# A minibinder along the strands of a DUF4376 protein

The starting design was an 84-residue minibinder that lay along the exposed strands of a DUF4376 domain-containing protein from Alphaproteobacteria. All structures here were modeled, so every effect on binding should be read as a prediction, not a measurement.

Target sequence: MDEWVSFYNSQAEKRSKFTSNETLGIVSDSETIFTWTVGSQDQLAEHAEDPEVAANIARMNEQADVYEAREIQDSDGPGQYFGVWTFENETPQQWIDVWRSDEKRLSRNEVFAIVNDNSVAVLMEAFGTPADHAQHLERPEVKEHIERINEKAQVWKVDPLSFD

Starting binder sequence: MKFVVTPKKNSRGKLYYQVELEFEKDDEEGRKLMRELLRLAGLEMVMKVRPSNKTRVKYRISLSEKRFEELKKKFPDYEIEIVN

Modelled complex:
């Protein structure tokens, strides 16, 4: 894993020419999640053709799941989502523990990835309507927690039909 | 080489296709097909990656029916295996 992350970071300047909103999260010793917003599909393909990139994929025998994504501002109902939460006054593991302990939460099958000391990314299945999610945010304990840690989120829907 | 395709339904009950490409790490044709498959991913993407010590590379992408039809038109000579 450290070797893959080191290579990923070594290519940051190349990617900066055509990407934005990049996030890299560590799920485990053997799994990462990252996001890209690319300027064009041709630039993405050219990056994948880069000899150093291709050699690293081959050397590390990369196994990848790719999700098309669309950033959202409010819940778009049931489906698969990826989000990046940033917070204060809490460790990434404490944040994850609070999320998992909430029996009333409207998500399941979460994959948590630690981005840094103040941020966690989550790939998840959400259930419930937009109204259900709005009501979730009105729960007193949820509001108290969000305020206490100054929580902020950026969320994408990762549903293949969202983009047709 | 072939595309292994699993039809699926999204959260709204609509059909989409999970398309899988697997190839030996030294396979230049496999790498070319992977690059073309990634062109179908759109402009924003999330990638979940598991580096391994096995000899094969595997990519899996979820495509709408429209994008799956584009894949078939782009690669008419490649085998497509439908798996349920």
């Amino acid at each position: 894993m450290d070797e893959w992350v080191s290579f990923y970071n070594s290519q940051a300047e190349k990617r900066s020419k055509f990407t934005s909103n990049e996030t890299l999260g560590i799920v485990s010793d053997s799994e990462t999640i990252f996001t890209w917003t690319v300027g064009s599909q041709d630039q993405l393909a050219e990056h994948a053709e880069d000899p150093e990139v291709a050699a690293n994929i081959a050397r590390m025998n990369e196994q990848a799941d790719v999700y098309e994504a669309r950033e959202i501002q409010d819940s778009d109902g049931p489906g698969q989502y990826f989000g990046v939460w940033t917070f204060e006054n809490e460790t990434p593991q404490q944040w994850i523990d609070v999320w998992r302990s909430d029996e009333k939460r409207l998500s399941r099958n979460e994959v948590f990835a630690i981005v840094n000391d103040n941020s966690v990314a989550v790939l998840m299945e959400a259930f419930g309507t937009p109204a259900d999610h709005a009501q979730h945010l009105e729960r007193p304990e949820v509001k108290e927690h969000i305020e206490r840690i100054n929580e902020k989120a950026q969320v994408w829907k990762v549903d293949p039909l969202s983009f047709d | 080489m072939k595309f292994v395709v699993t039809p699926k339904k999204n959260s709204r009950g609509k059909l989409y296709y999970q398309v899988e490409l697997e190839f030996e790490k030294d396979d230049e044709e496999g790498r070319k097909l992977m690059r073309e498959l990634l062109r179908l991913a759109g402009l924003e993407m999330v990638m979940k990656v598991r580096p391994s010590n096995k000899t094969r590379v595997k990519y899996r992408i979820s495509l709408s029916e429209k994008r799956f039809e584009e894949l078939k038109k782009k690669f008419p000579d490649y085998e497509i295996e439908i798996v349920n």

The binder's strand 3 made backbone hydrogen bonds to two stretches of the target, Thr32 to Trp36 and Gln63 to Ala69. Its strand 4 paired with target Glu62 to Val66, while its helix 1 offered arginines to target Asp42 and Glu49.

Each mutant was built on the best design so far, called the baseline, and compared with it. Replaced residues always belong to the binder.

## Strand 1, helix 1 and strand 4

The first mutant had aspartate in place of Asn10, and it was predicted to bind more favorably than the starting design. In strand 1, the asparagine had only grazed target Asp159 and Leu161, and the aspartate made no lasting contact. Binder Ser52 and Tyr59 gained packing while Leu38 and Pro51 lost some, leaving no clear explanation. Asp10 was carried forward.

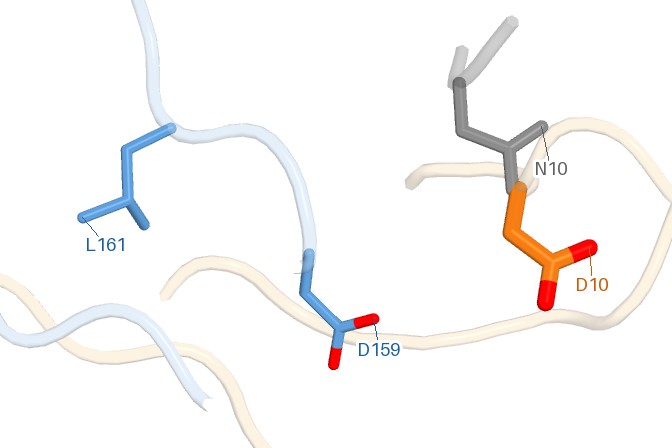
Aspartate (orange, new) in place of Asn10 (gray, old), with target Asp159 and Leu161 in blue. Here and below, any dashes link polar atoms that lie close in one sampled model; the description keeps to bonds found in a majority of the models.

With arginine in place of Lys32 and isoleucine in place of Val57, predicted binding was stronger than for the baseline. Position 32, in helix 1, had no steady contact either way. In strand 4, isoleucine rested against the target's own Ile57 and Asn61, as valine had. Its extra carbon may have filled that spot better, but the replacements were not tested separately. Both were kept.

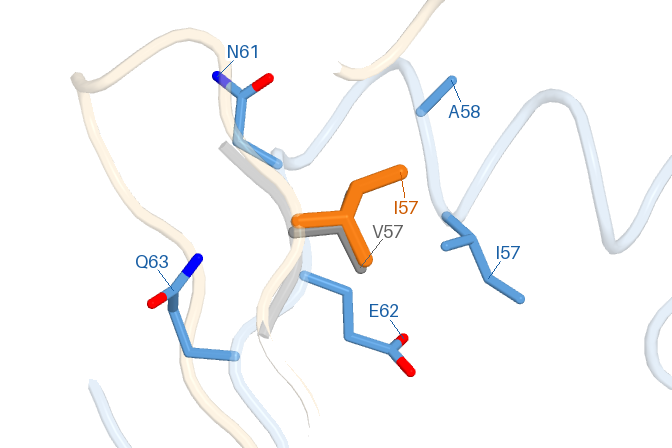
Isoleucine in place of binder Val57, with target Ile57, Ala58 and Asn61 to Gln63.

## Strand 3 and its surroundings

Next came glycine in place of Arg31, lysine in place of Leu43 and threonine in place of Met45, and the computed effect on binding was negative. Loop residue 43 kept its backbone bond to target Val38 but stopped packing against Val38 and Ser40. Thr45, in strand 3, retained methionine's contacts with target Trp36 and Leu44. Position 31 had no steady contact, though glycine can loosen a helix. Any of the three could have contributed, and none was kept.

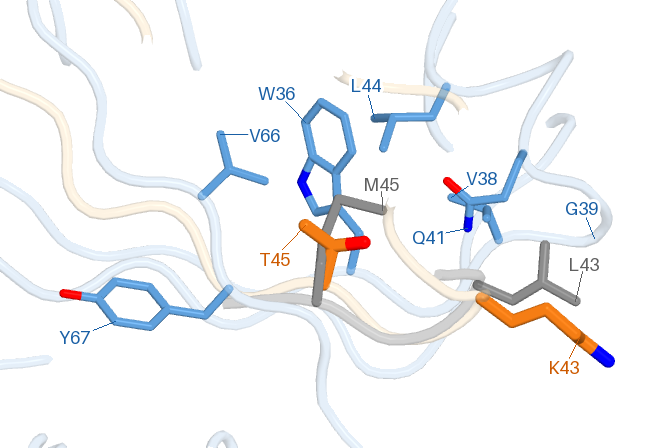
Threonine in place of Met45 and lysine in place of Leu43, with target Trp36, Val38 and Leu44.

With tyrosine in place of Glu44, isoleucine in place of Val46 and asparagine in place of Ile57, modeled binding weakened sharply. In strand 3, Tyr44 lacked glutamate's hydrogen bonds to target Trp156 and the Glu71 backbone, while Ile46 added packing on target Ala69. Asn57 hydrogen-bonded to target Asn61 and Glu62 but left the target's Ile57. Losing that nonpolar contact was one plausible cost among several. The baseline stood.

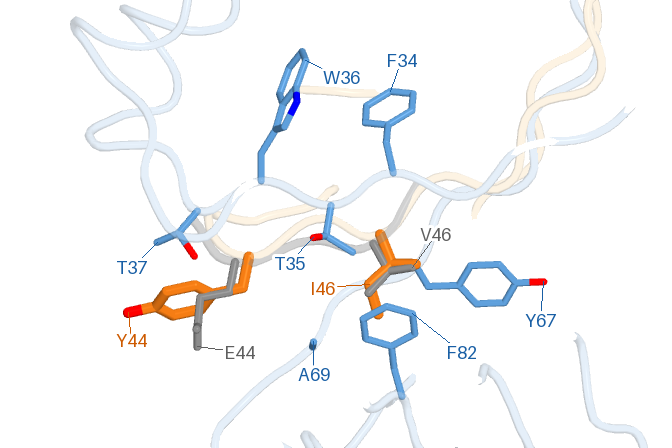
Isoleucine in place of Val46 and tyrosine in place of Glu44, with target Thr35, Thr37, Tyr67, Ala69 and Phe82.

The mutant with methionine in place of Arg50 was predicted to bind far less favorably than the baseline. At the end of strand 3, methionine preserved the packing on target Glu31 and Gln63 and the backbone bond to Gln63, although binder Ser52 lost its bond to target Asn61. Removing a positive charge beside Glu31 may have mattered, even though this baseline showed no salt bridge there. Arg50 stayed.

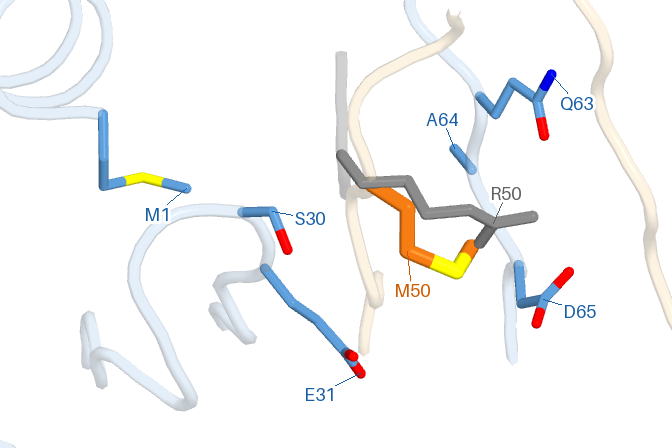
Methionine in place of Arg50, with target Glu31, Gln63 and Asp65.

With phenylalanine in place of Gln18, tyrosine in place of Met34 and glutamine in place of Ile57, predicted binding was much weaker. Phe18, in strand 2, only brushed target Tyr67, and Tyr34, in helix 1, lost methionine's faint contact with target Ala48. Gln57 traded packing on the target's Ile57 for a hydrogen bond to its backbone. This again hinted that position 57 suited a nonpolar residue, without isolating it. All three were dropped.

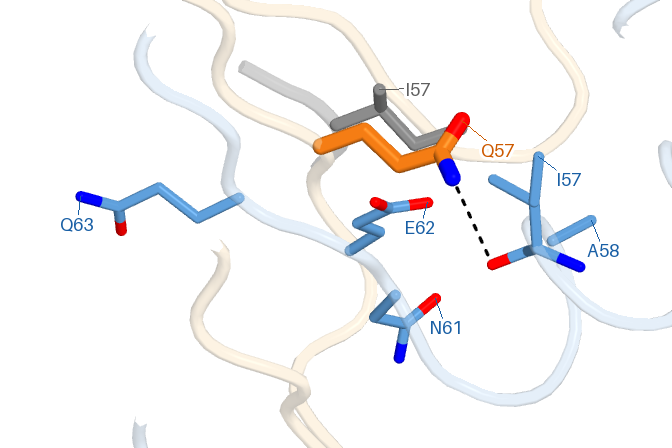
Glutamine in place of binder Ile57, with target Ile57, Ala58 and Asn61.

Lysine in place of Glu44, arginine in place of Lys48 and lysine in place of Arg50, all in strand 3, had a negative computed effect. Lys44 hydrogen-bonded to target Thr37 but lost the bonds to Trp156 and Glu71. Arg48 kept the salt bridge to target Glu31, reaching Val111 instead of packing on Asp65. Lys50 no longer packed on target Gln63. Side-chain shape may have mattered as well as charge, and the baseline was retained.

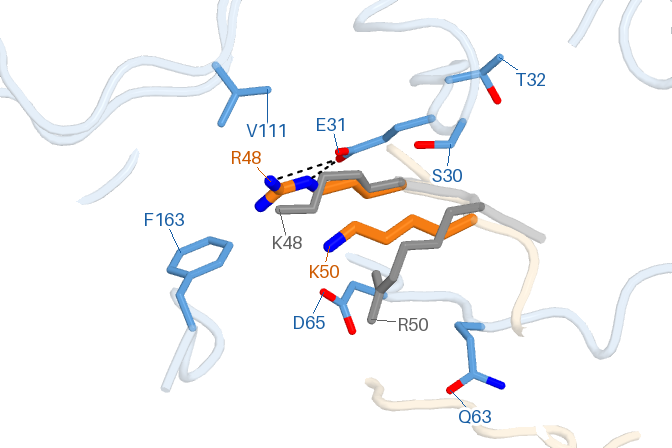
Arginine in place of Lys48 and lysine in place of Arg50, with target Glu31, Gln63, Asp65 and Val111.

## The loops and neighboring strands

With threonine in place of Lys25, predicted binding fell steeply. Both loop residues packed on target Ala58, and the only contact lost was the backbone bond from binder Ser52 to target Asn61. The contacts hardly explained so large a change, although lysine's reach and charge might suit this acidic target. Lys25 stayed.

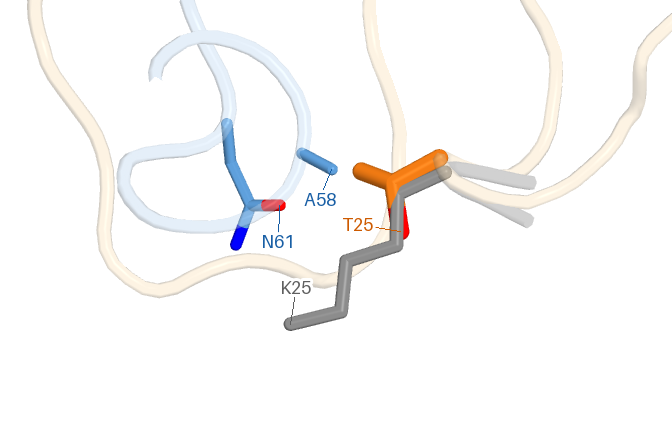
Threonine in place of Lys25, with target Ala58 and Asn61.

A mutant with histidine in place of Arg31, arginine in place of Val49 and lysine in place of Pro51 was predicted to bind more favorably than the baseline. His31 made no steady contact. In strand 3, Arg49 kept valine's packing on target Trp4, Phe34 and Glu62, bringing a positive charge near that glutamate. In the following loop, Lys51 left target Met1, stayed on Met60, and gained Trp4 and a backbone bond to Ser30. Proline lacks a backbone NH, so replacing it may have let the strand pairing extend. All three entered the baseline, sharing the credit.

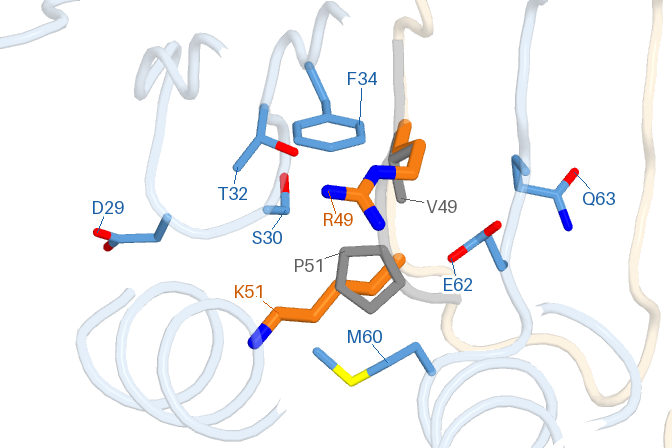
Arginine in place of Val49 and lysine in place of Pro51, with target Ser30, Phe34, Met60 and Glu62.

With arginine in place of Tyr59 and methionine in place of Ile61, both in strand 4, modeled binding was stronger. Arg59 exchanged tyrosine's hydrogen bond to target Glu62 for a salt bridge, keeping contact with Ala64 but not Val66. Met61 covered target Val66 as isoleucine had. Binder Lys51 also gained a salt bridge to target Glu3. Better charge pairing was a likely contributor, though neither replacement was isolated. Both were carried forward.

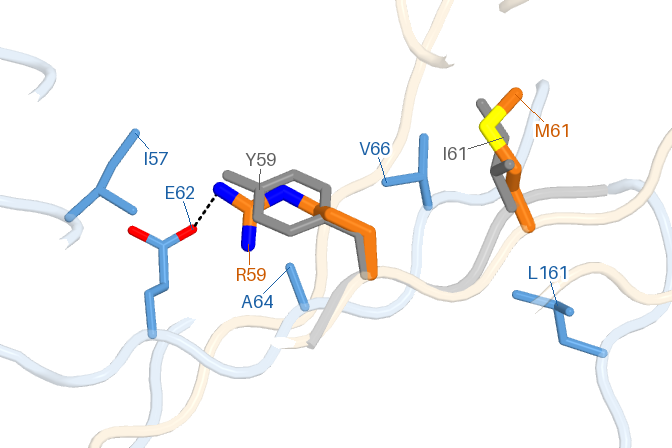
Arginine in place of Tyr59 and methionine in place of Ile61, with target Glu62, Ala64 and Val66.

## The middle of strand 3

Phenylalanine in place of Lys48 had a strongly negative computed effect. Lysine had formed a salt bridge with target Glu31, paired with the Asp65 backbone and packed on Ile33 and Val111. Phenylalanine instead bonded to the target Phe34 backbone and lay against Phe34, Trp36 and Val66. The binder shifted, and its Arg12 left target Ser75. The uncharged ring apparently favored a more hydrophobic site at the expense of the original strand alignment. Lys48 stayed.

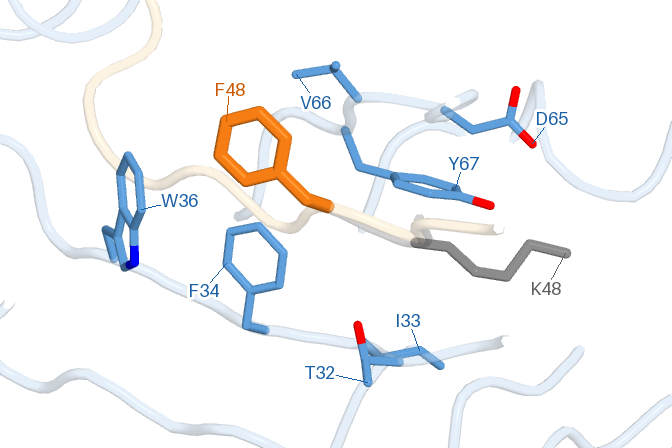
Phenylalanine in place of Lys48, with target Phe34, Trp36, Asp65 and Val66.

With methionine in place of Val46 and phenylalanine in place of Lys48, predicted binding weakened. Phe48 again abandoned target Glu31 for Phe34, Trp36 and Val66. Valine had packed on target Thr35 and Phe82 and paired with Tyr67, whereas Met46 paired with Trp36 and touched Val38 and Glu68. The loss was smaller than with Phe48 alone, but the strand still seemed out of register. Neither was kept.

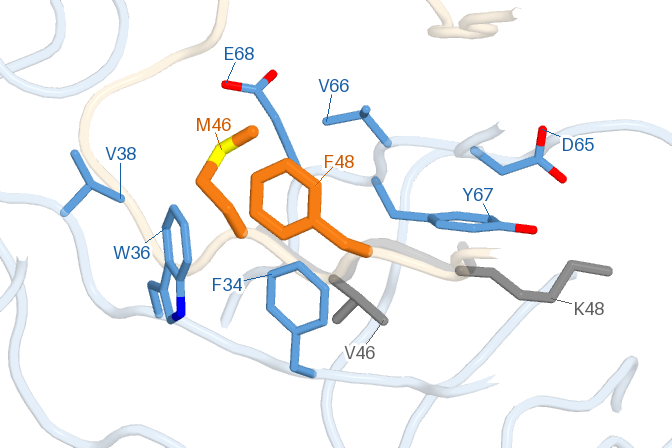
Phenylalanine in place of Lys48 and methionine in place of Val46, with target Phe34, Trp36, Val38 and Glu68.

Combining phenylalanine in place of Lys48 with proline in place of Ser62 gave less favorable modeled binding than the baseline. Phe48 made the same move, and the binder shifted again. In strand 4, Pro62 packed on target Pro160, where serine had hydrogen-bonded to the backbone. Proline seemed to soften the loss without repairing it, and the baseline remained.

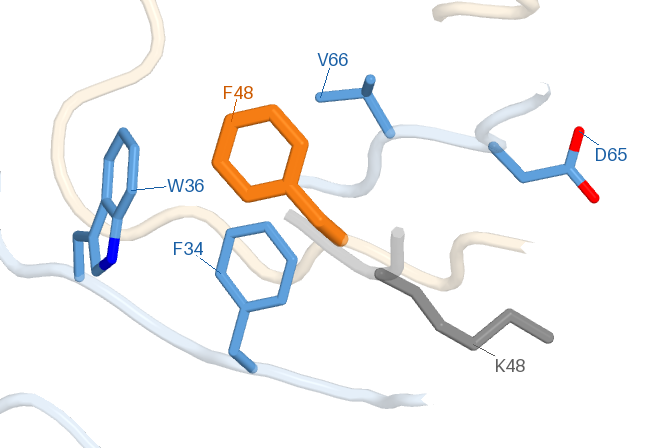
Phenylalanine in place of Lys48, with the old binder laid onto the new pose, beside target Phe34, Trp36, Asp65 and Val66.

## Around the target's Ala58 to Gln63

With proline in place of Lys25, lysine in place of Glu44 and tyrosine in place of Arg67, predicted binding was far weaker. By then Lys25 hydrogen-bonded to target Ala58 and Asn61, but proline only packed on Ala58. Lys44 kept glutamate's contacts and added target Trp156. In helix 2, Tyr67 lost arginine's salt bridge to target Glu68. The missing polar links offered a plausible explanation, and all three were discarded.

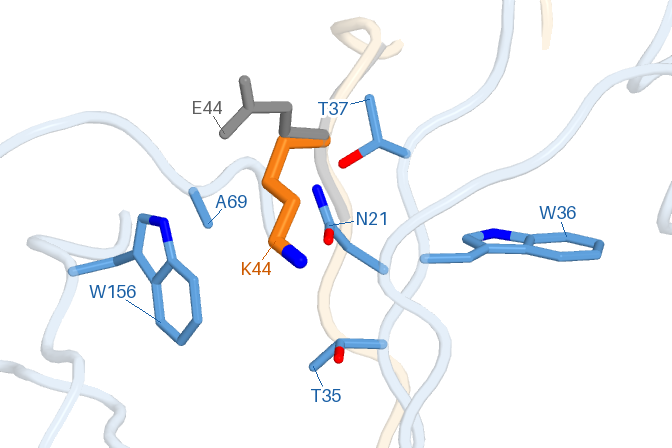
Lysine in place of Glu44, with target Thr37, Ala69 and Trp156.

Proline in place of Lys25 together with isoleucine in place of Ser52 had a strongly negative computed effect. Pro25 again lacked lysine's hydrogen bonds. Ser52 had made backbone bonds to target Met60 and Asn61 and packed on Gln63. Ile52 instead bonded to target Ser30 and packed on Trp4, Ser30 and Met60, the site Lys51 had held, suggesting that the loop had slipped. The baseline was unchanged.

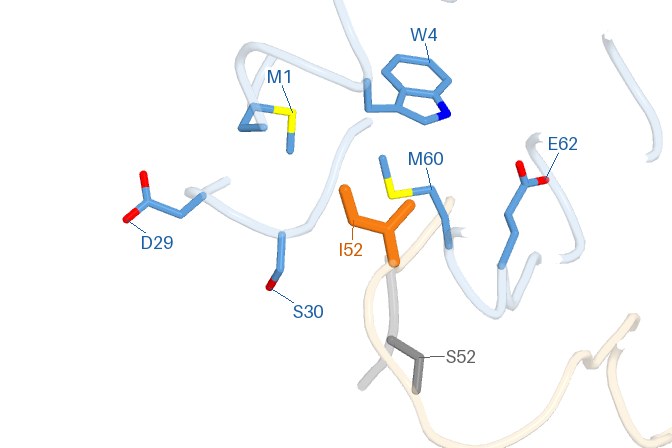
Isoleucine in place of Ser52, with the old binder laid onto the new pose, beside target Trp4, Ser30 and Met60.

With leucine in place of Lys58, modeled binding held about steady. This strand 4 residue kept its backbone bonds to target Glu62 and Ala64 and its packing on Gln63, none of which requires a charge. With no clear gain, Lys58 stayed.

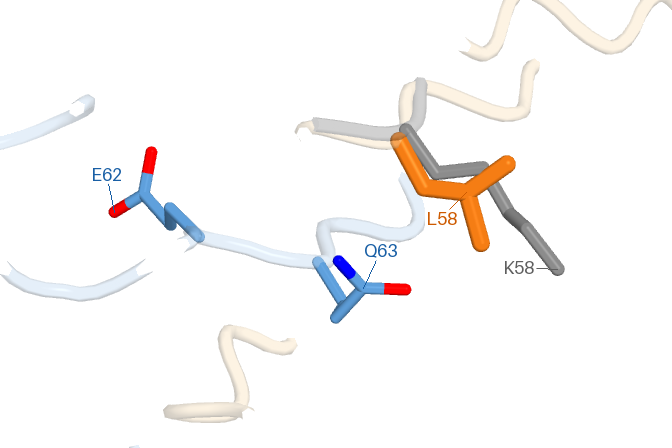
Leucine in place of Lys58, with target Glu62 and Gln63.

The mutant with only isoleucine in place of Ser52 was predicted to bind less favorably than the baseline. Ile52 again moved to target Trp4 and Ser30, giving up the backbone bonds to Met60 and Asn61, and binder Lys25 lost its hydrogen bonds too. A bulky, branched residue apparently did not fit the original loop. The milder loss here suggested that Pro25 had added a cost of its own. Ser52 stayed.

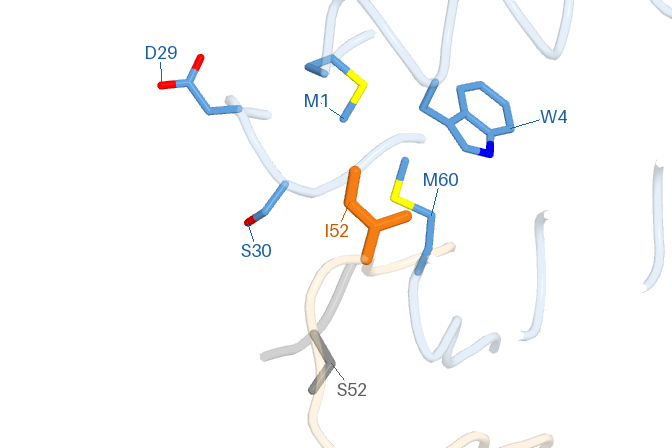
Isoleucine in place of Ser52, with the old binder laid onto the new pose, beside target Met1, Trp4, Ser30 and Met60.

## The interface as a whole

The best design was the mutant that introduced Arg59 and Met61, which also carried Asp10, His31, Arg32, Arg49, Lys51 and Ile57. It was predicted to bind far better than the starting design, with a confidently modeled interface.

Final binder sequence: MKFVVTPKKDSRGKLYYQVELEFEKDDEEGHRLMRELLRLAGLEMVMKRRKSNKTRIKRRMSLSEKRFEELKKKFPDYEIEIVN

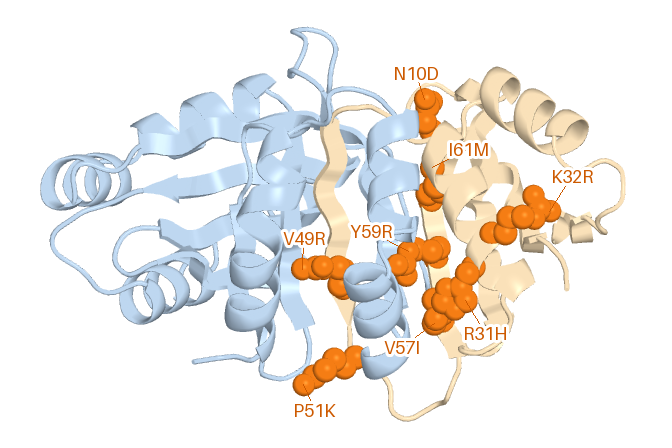
The final complex, with the target pale blue, the binder pale orange and side chains that differ from the start as orange spheres.

The predictions favored a binder whose strands 3 and 4 stayed in register with the target, with residues 44 to 50 and 58 to 60 carrying the backbone pairing. Nonpolar side chains accompanied it: Met45, Met47 and Met61 on target Val66, Val46 on target Thr35 and Phe82, and Ile57 on the target's Ile57.

Around this core, the models favored long, positive side chains. Single replacements supported Lys48 and Arg50 near target Glu31, and Lys25 near target Ala58 and Asn61. Arg49, Lys51 and Arg59, near target Glu62 and Glu3, were supported only in combinations. Position 52 preferred small serine to isoleucine, while position 58 tolerated leucine.

The clearest things to avoid were phenylalanine at 48, methionine at 50, threonine at 25 and isoleucine at 52. Proline at 25, polar residues at 57 and replacements of Glu44 also accompanied weaker predicted binding, though always alongside other changes.